Side-chain replacements in a nanobody against cyanobacterial IF-2

The starting design is a nanobody (VHH) modelled against a sequence from translation initiation factor IF-2 of Cyanobacteriota, possibly a single domain.

Target: MGFANLSIAEVAADYDTSVTEVFQICDRLGIPYKNPQTRLALEDAKAIISEIMAHRPDSGTNHQEDLFSENQNSAS

Starting nanobody: QVQLVESGGGVVQTGDSLMLSCTVSGHTSSVKLAGWFRQTPRKQREFVAAILLIIDKTIYGNSVKGRFTVSRDNAKNMVYLRMNSLKPEDTAVYFCAVALRISRKMSPEEKYSYWGQGTQVTVSS

Its CDR2 lays L52, I54 and I55 on a largely nonpolar target surface comprising F3, L42, K46, I49 and M53. CDR1 and CDR3 meet the target's D14 and Y15, while framework residues help cover its M1 and F68. Nothing here has been made or tested: structures and outcomes alike are computed.

Numbering runs sequentially along each chain, without an antibody scheme. Each variant is built on, and compared with, the best design so far, called the incumbent. Replaced residues are always the binder's.

1. L52->G removes a CDR2 side chain that rests on the target's M53. The variant ranks worse. It has no reliable pose, plausibly because glycine gives up nonpolar contact and loosens the loop.

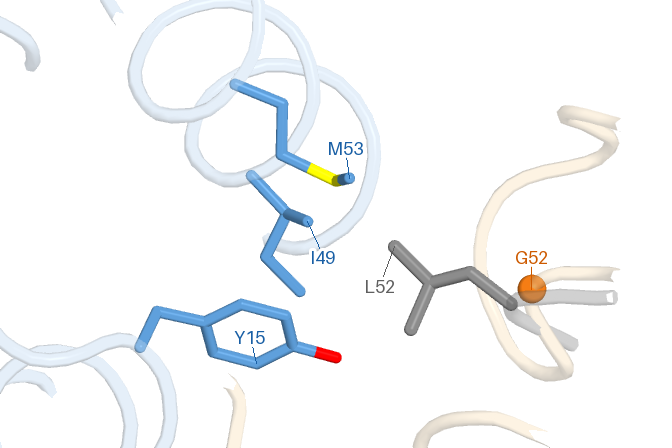
L52->G near target Y15, I49 and M53, with the old side chain gray, the new one orange and target residues blue. The close-ups each come from a single predicted structure, whose polar contacts are dashed; the description keeps to bonds found in a majority of the models.

2. S29->F enlarges a CDR1 residue that grazes the target's G2 and F3. The ranking is essentially unchanged, and the incumbent stays. The ring only brushes target G2 and A4, so it apparently finds no pocket to fill.

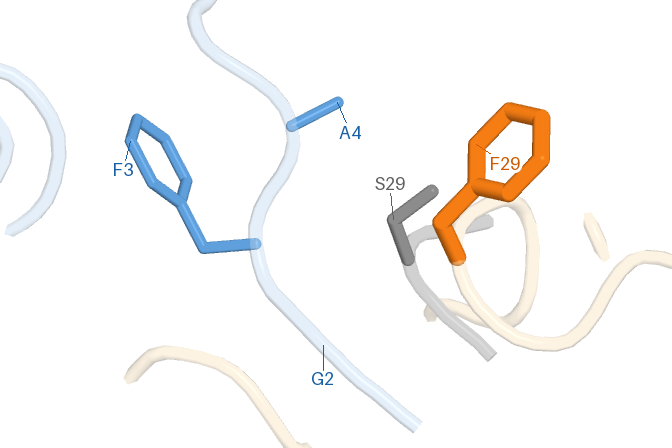
S29->F beside target G2, F3 and A4.

3. L52->R comes with I102->V in CDR3. The leucine touches target M53, while the isoleucine makes a backbone-to-backbone hydrogen bond with target D14 and lies against Y15 and L67. This is a far poorer predicted binder. No dependable pose emerges. A long, charged arginine on a nonpolar patch is a plausible cause, though the pair cannot be separated here.

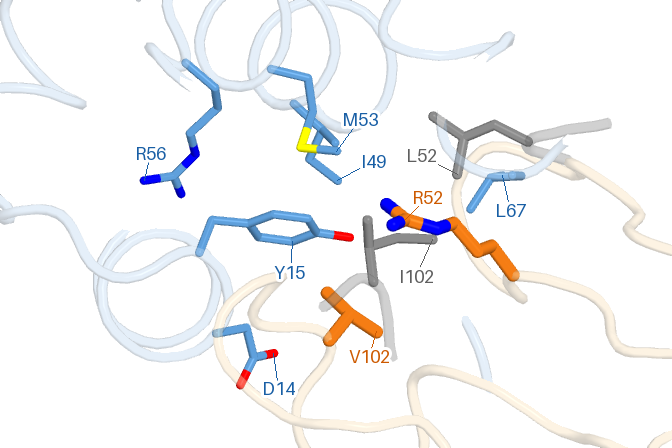
L52->R and I102->V among target D14, Y15, I49, M53, R56 and L67.

4. S29->E and L53->F alter a serine skimming target G2 and F3 and a CDR2 leucine resting on target M1. Together they rank worse. The phenylalanine still covers M1 and the glutamate only grazes it, so the contacts offer little explanation.

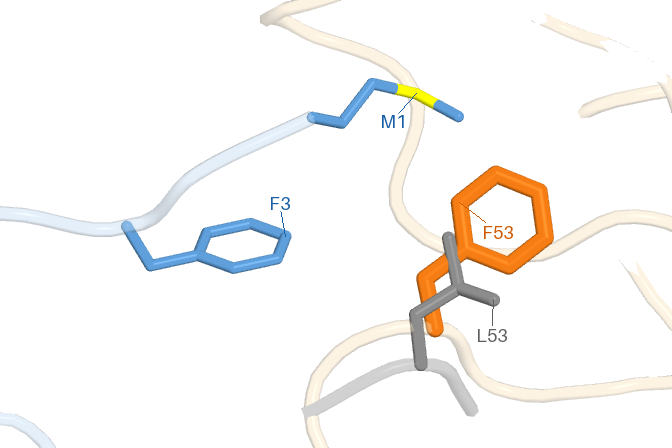
L53->F with target M1 and F3.

5. K32->P replaces a CDR1 lysine that lies against target D14 and Y15 and forms a salt bridge with D14. The result is a better predicted binder and becomes the incumbent. Proline keeps the Y15 contact, and in the shifted pose the binder's R101 packs against target D14 and pairs with D16. Stiffening the loop may be worth more than the lysine's salt bridge.

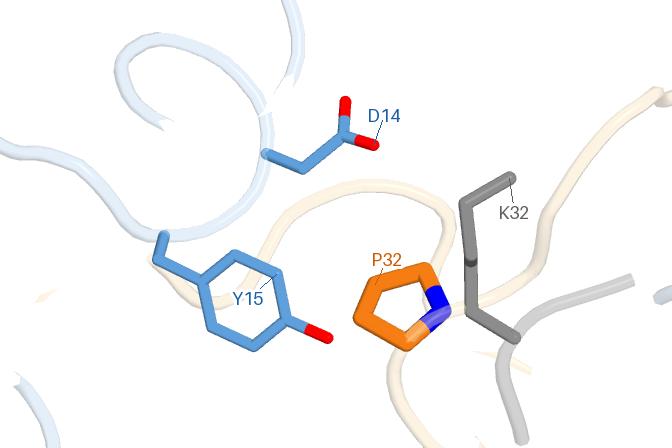
K32->P next to target D14 and Y15.

6. I55->R is paired with S103->T. The CDR2 isoleucine sits on target K46 and I49, and the CDR3 serine just reaches target D16. The variant ranks far worse. The model cannot place it with confidence. Arginine would bring positive charge close to K46, but the threonine may also contribute.

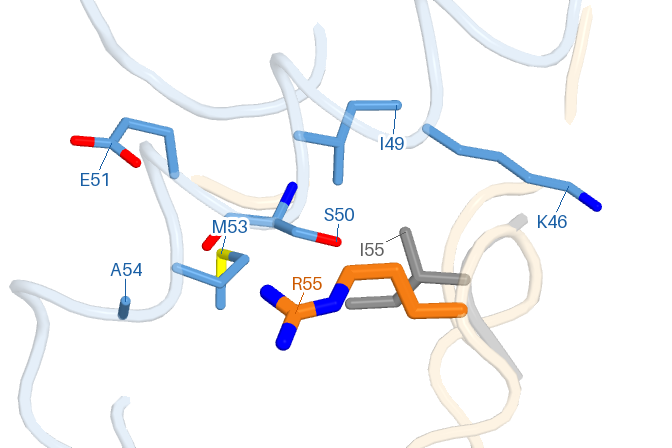
I55->R laid onto the earlier pose, near target K46, I49, S50 and M53.

7. R101->K and I102->T change neighbors in CDR3. The arginine contacts target A13 and D14 and pairs with D16, while the isoleucine bonds to the D14 backbone and touches Y15. Predicted binding is poorer. The pose moves, and lysine loses the salt bridge, only skimming A13 and D14. Threonine keeps both contacts but is more polar, so either replacement could be costly.

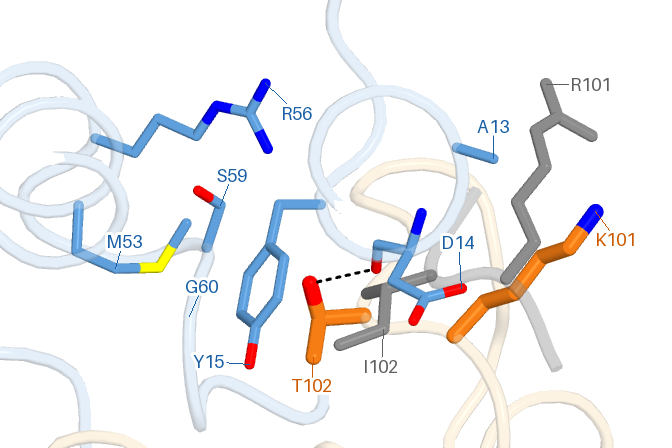
R101->K and I102->T near target A13, D14, Y15, M53 and R56.

8. I55->F and S103->F put rings in place of the isoleucine on target K46 and I49 and the serine at the edge of target D16. This pair ranks far worse. No trustworthy pose is found, perhaps because one or both rings are too bulky.

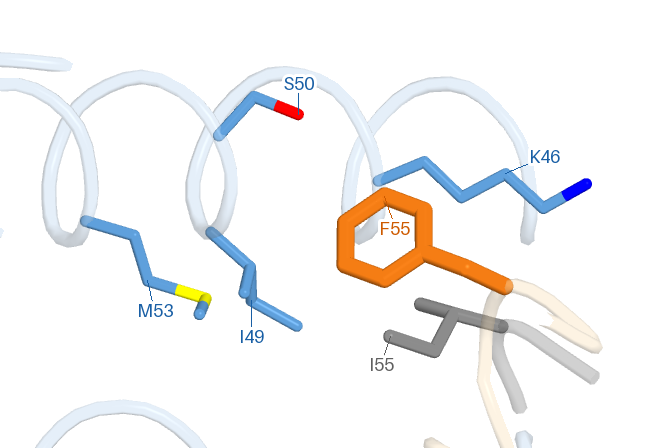
I55->F beside target K46, I49, S50 and M53.

9. S29->L and P32->S both fall in CDR1, where the serine brushes target M1, G2 and A4 and the proline rests on target Y15. The variant is a poorer predicted binder. In its altered pose, leucine finds no lasting partner and the new serine only grazes D14 and Y15. That fits a useful role for proline, without isolating it.

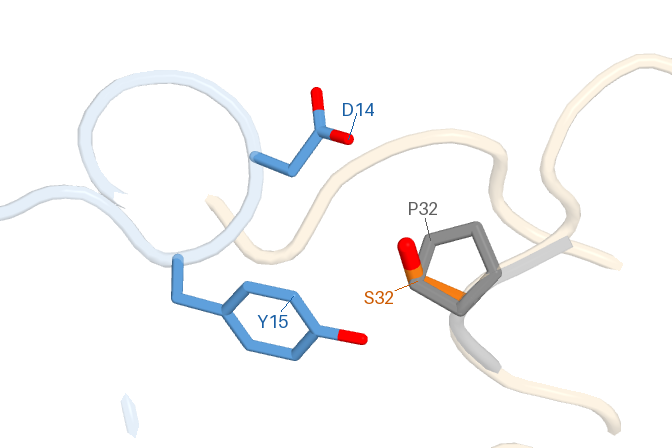
P32->S near target D14 and Y15, with the old binder laid onto the new pose.

10. P32->I and L52->H replace residues lying on target Y15 and M53, respectively. The ranking is far worse. With no reliable pose to inspect, lost loop rigidity and a polar ring beside methionine are both possible reasons.

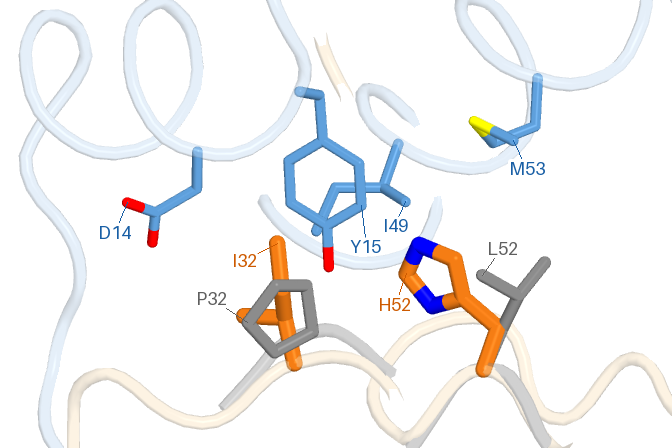
P32->I and L52->H laid onto the earlier pose, near target D14, Y15, I49 and M53.

11. L33->R in CDR1 and K111->S in CDR3 change residues with no consistent target contact in the incumbent. The variant ranks worse. The pose shifts, with new salt bridges from binder R33 to target D58 and from binder R104 to target E21, while binder V31 leaves target M1. Exposed charge pairs compete with water, which may limit their value.

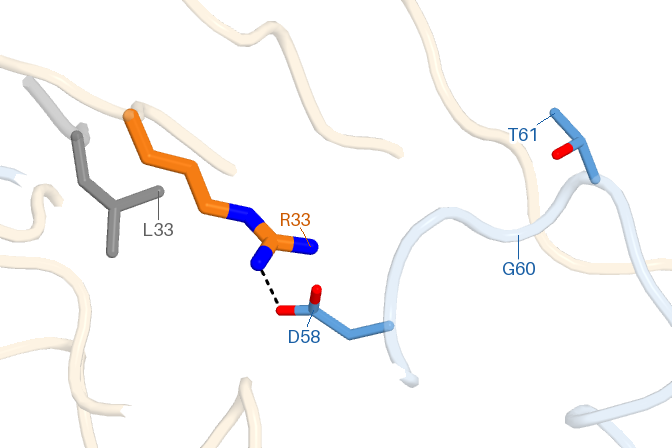
L33->R with target D58, G60 and T61.

12. L52->V and I102->V each trim one carbon. The leucine lies on target M53, and the isoleucine bonds to the target's D14 backbone and touches Y15. This is a far better predicted binder, and it takes over as incumbent. V52 only brushes Y15 and M53, but V102 keeps the old contacts, reaches M53 and adds a hydrogen bond from its backbone to target R56. Binder I55 and K57 also gain contact with M53. Smaller nonpolar side chains may let the loops settle closer, though neither earns the credit alone. I102->V also appeared in variant 3, which casts suspicion on the arginine there.

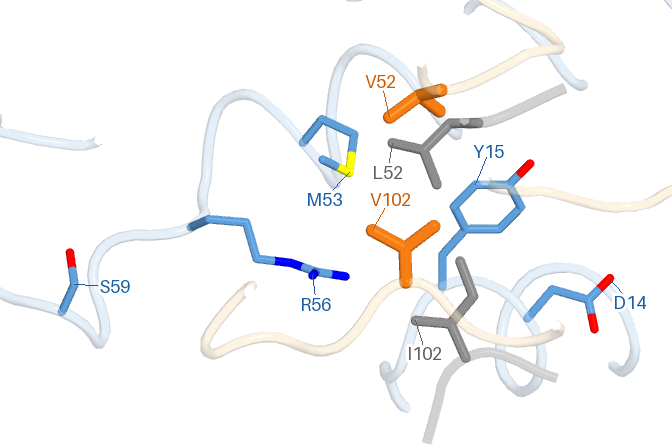
L52->V and I102->V among target D14, Y15, M53, R56 and S59.

13. I54->K replaces a CDR2 residue nestled among target F3, L42, K46 and I49. On its own, it ranks far worse. No convincing pose remains, probably because lysine brings charge into a nonpolar cluster already flanked by K46.

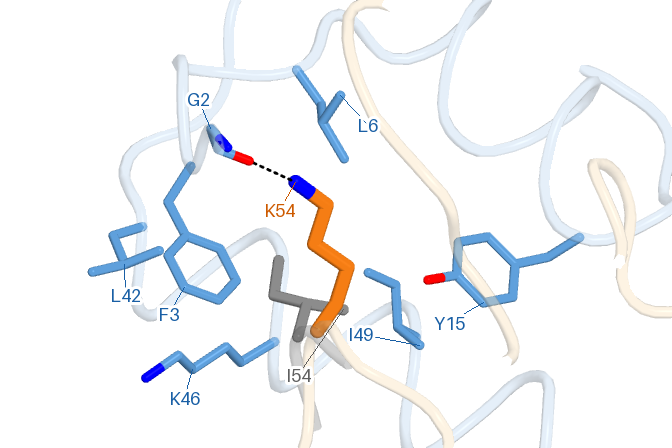
I54->K among target F3, L6, Y15, L42, K46 and I49.

14. D56->G in CDR2 and P108->L in CDR3 alter residues that have no stable hold on the target. The variant ranks better and is the new incumbent. Neither new residue makes a lasting contact, and as the pose adjusts, binder I54 leaves target L42 and binder N74 leaves target F3. The contacts do not explain the gain, which might come from loop shape.

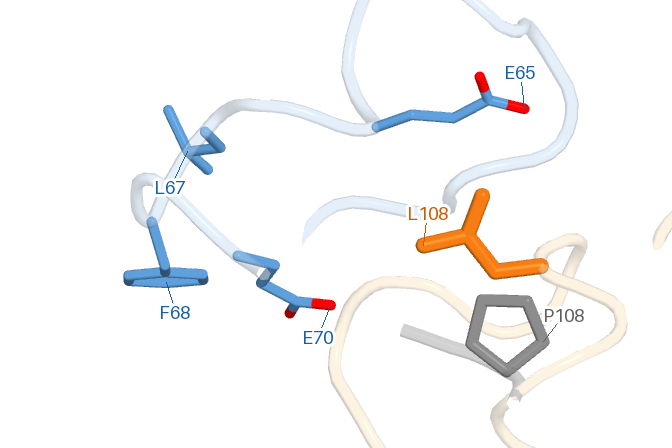
P108->L with target E65, L67, F68 and E70.

15. I54->D and I55->L change adjacent isoleucines. Both touch target K46 and I49, with the first also on F3 and the second on M53. Predicted binding is far poorer. The pose is too uncertain to read. Burying aspartate's charge is the likelier problem, but leucine's different branching may matter too.

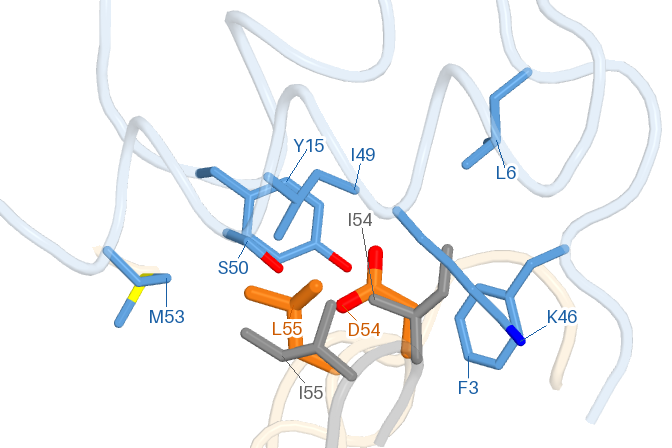
I54->D and I55->L laid onto the earlier pose, near target F3, K46, I49 and M53.

16. V102->Q comes with E109->N, also in CDR3. The valine touches target Y15 and M53 and bonds through its backbone to D14 and R56, while the glutamate has no regular partner. The variant ranks far worse. Glutamine keeps all those contacts and asparagine grazes target L67, but the pose shifts and binder M106 loses M53. A longer, polar side chain may suit this nonpolar spot badly, although E109->N could share the blame.

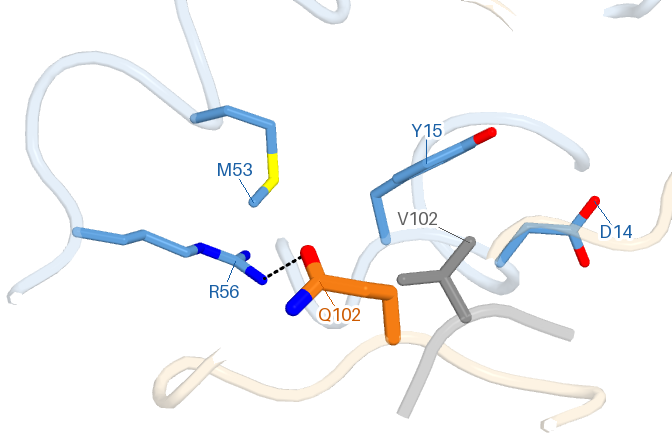
V102->Q with target D14, Y15, M53 and R56.

17. I54->W and R104->Y replace the isoleucine on target F3, K46 and I49 and a CDR3 arginine close to the like-charged target R56. The result is a far poorer predicted binder. It has no dependable pose. Tryptophan may overfill the site, masking any benefit from removing the repulsion.

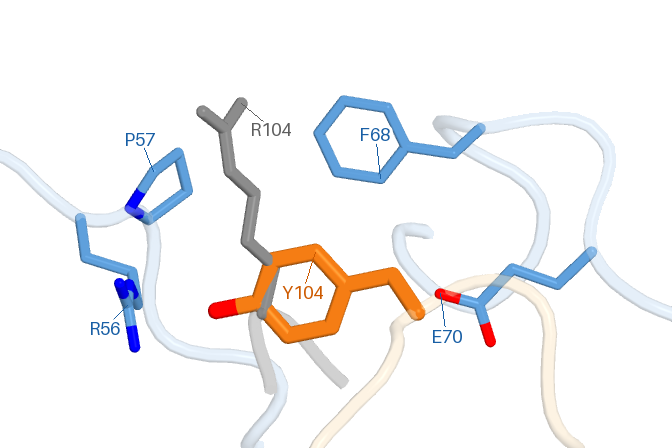
R104->Y laid onto the earlier pose, near target R56, P57, F68 and E70.

18. I55->F and S103->T alter the isoleucine on target K46, I49 and M53 and the serine skimming target D16 and R56. They rank far worse. The ring keeps K46 and I49 but trades M53 for F68, and threonine makes no lasting contact. Binder I54 also slips off target F3, and binder K57 off M53, suggesting that CDR2 is displaced. Either replacement could be responsible.

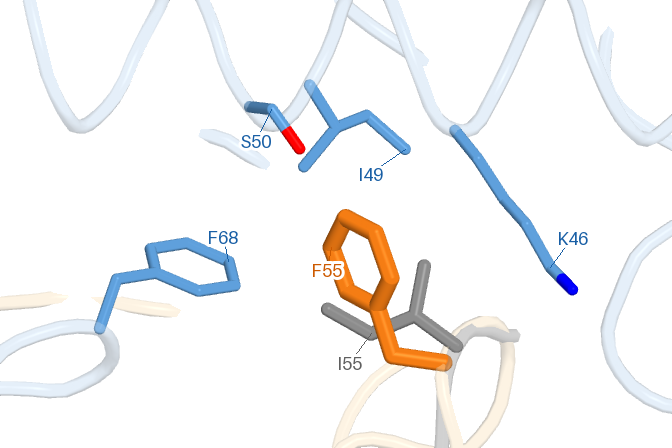
I55->F near target K46, I49, S50 and F68, with the old binder laid onto the new pose.

19. V102->F enlarges the valine that touches target Y15 and M53 and bonds to D14 and R56. This single replacement ranks far worse. The ring keeps D14, Y15 and M53 and reaches L67, but the R56 hydrogen bond disappears, and binder K57 and M106 lose M53. The extra bulk seems to push neighboring contacts apart.

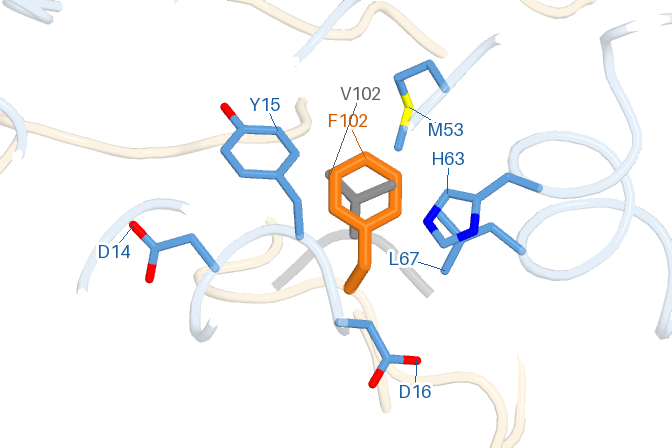
V102->F near target D14, Y15, M53 and L67, with the old binder laid onto the new pose.

The best design is variant 14, carrying K32->P, L52->V, D56->G, I102->V and P108->L. It ranks far better than the start, and its interface is predicted with confidence.

Final nanobody: QVQLVESGGGVVQTGDSLMLSCTVSGHTSSVPLAGWFRQTPRKQREFVAAIVLIIGKTIYGNSVKGRFTVSRDNAKNMVYLRMNSLKPEDTAVYFCAVALRVSRKMSLEEKYSYWGQGTQVTVSS

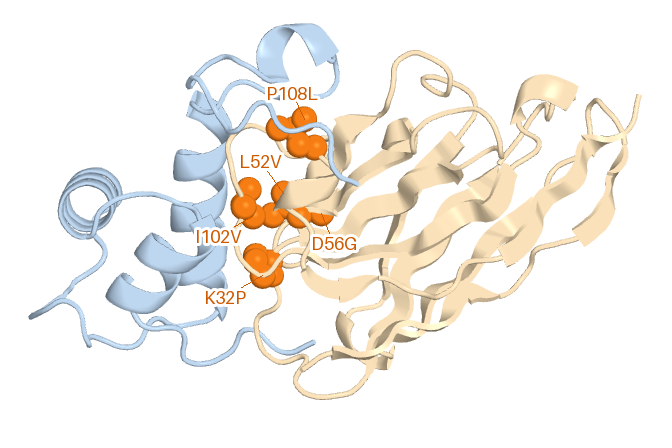
The final complex, with the target pale blue, the binder pale orange and side chains that differ from the start as orange spheres.

The predictions favor compact nonpolar side chains against the target's Y15, I49 and M53. Binder I54 covers target F3, K46 and I49, and I55 covers K46, I49 and M53. Isoleucine is favored at both, although position 55 is never changed alone. Valines at binder positions 52 and 102 do well together, with V102 also bonding through its backbone to target D14 and R56. Proline at binder position 32 suits target Y15.

Around that core, the model keeps binder R101 paired with target D16, binder L53, N74 and N77 on target M1, and binder residues 105 to 107 against target S59. Glycine at binder position 56 and leucine at 108 are favored as a pair, without steady contacts.

The predictions argue against charged or bulky residues at binder positions 52, 54 and 55, glycine at 52, and large or polar residues at 102. The clearest evidence comes from the single replacements L52->G, I54->K and V102->F. Close fit on the nonpolar patch appears to matter more than added salt bridges at its rim.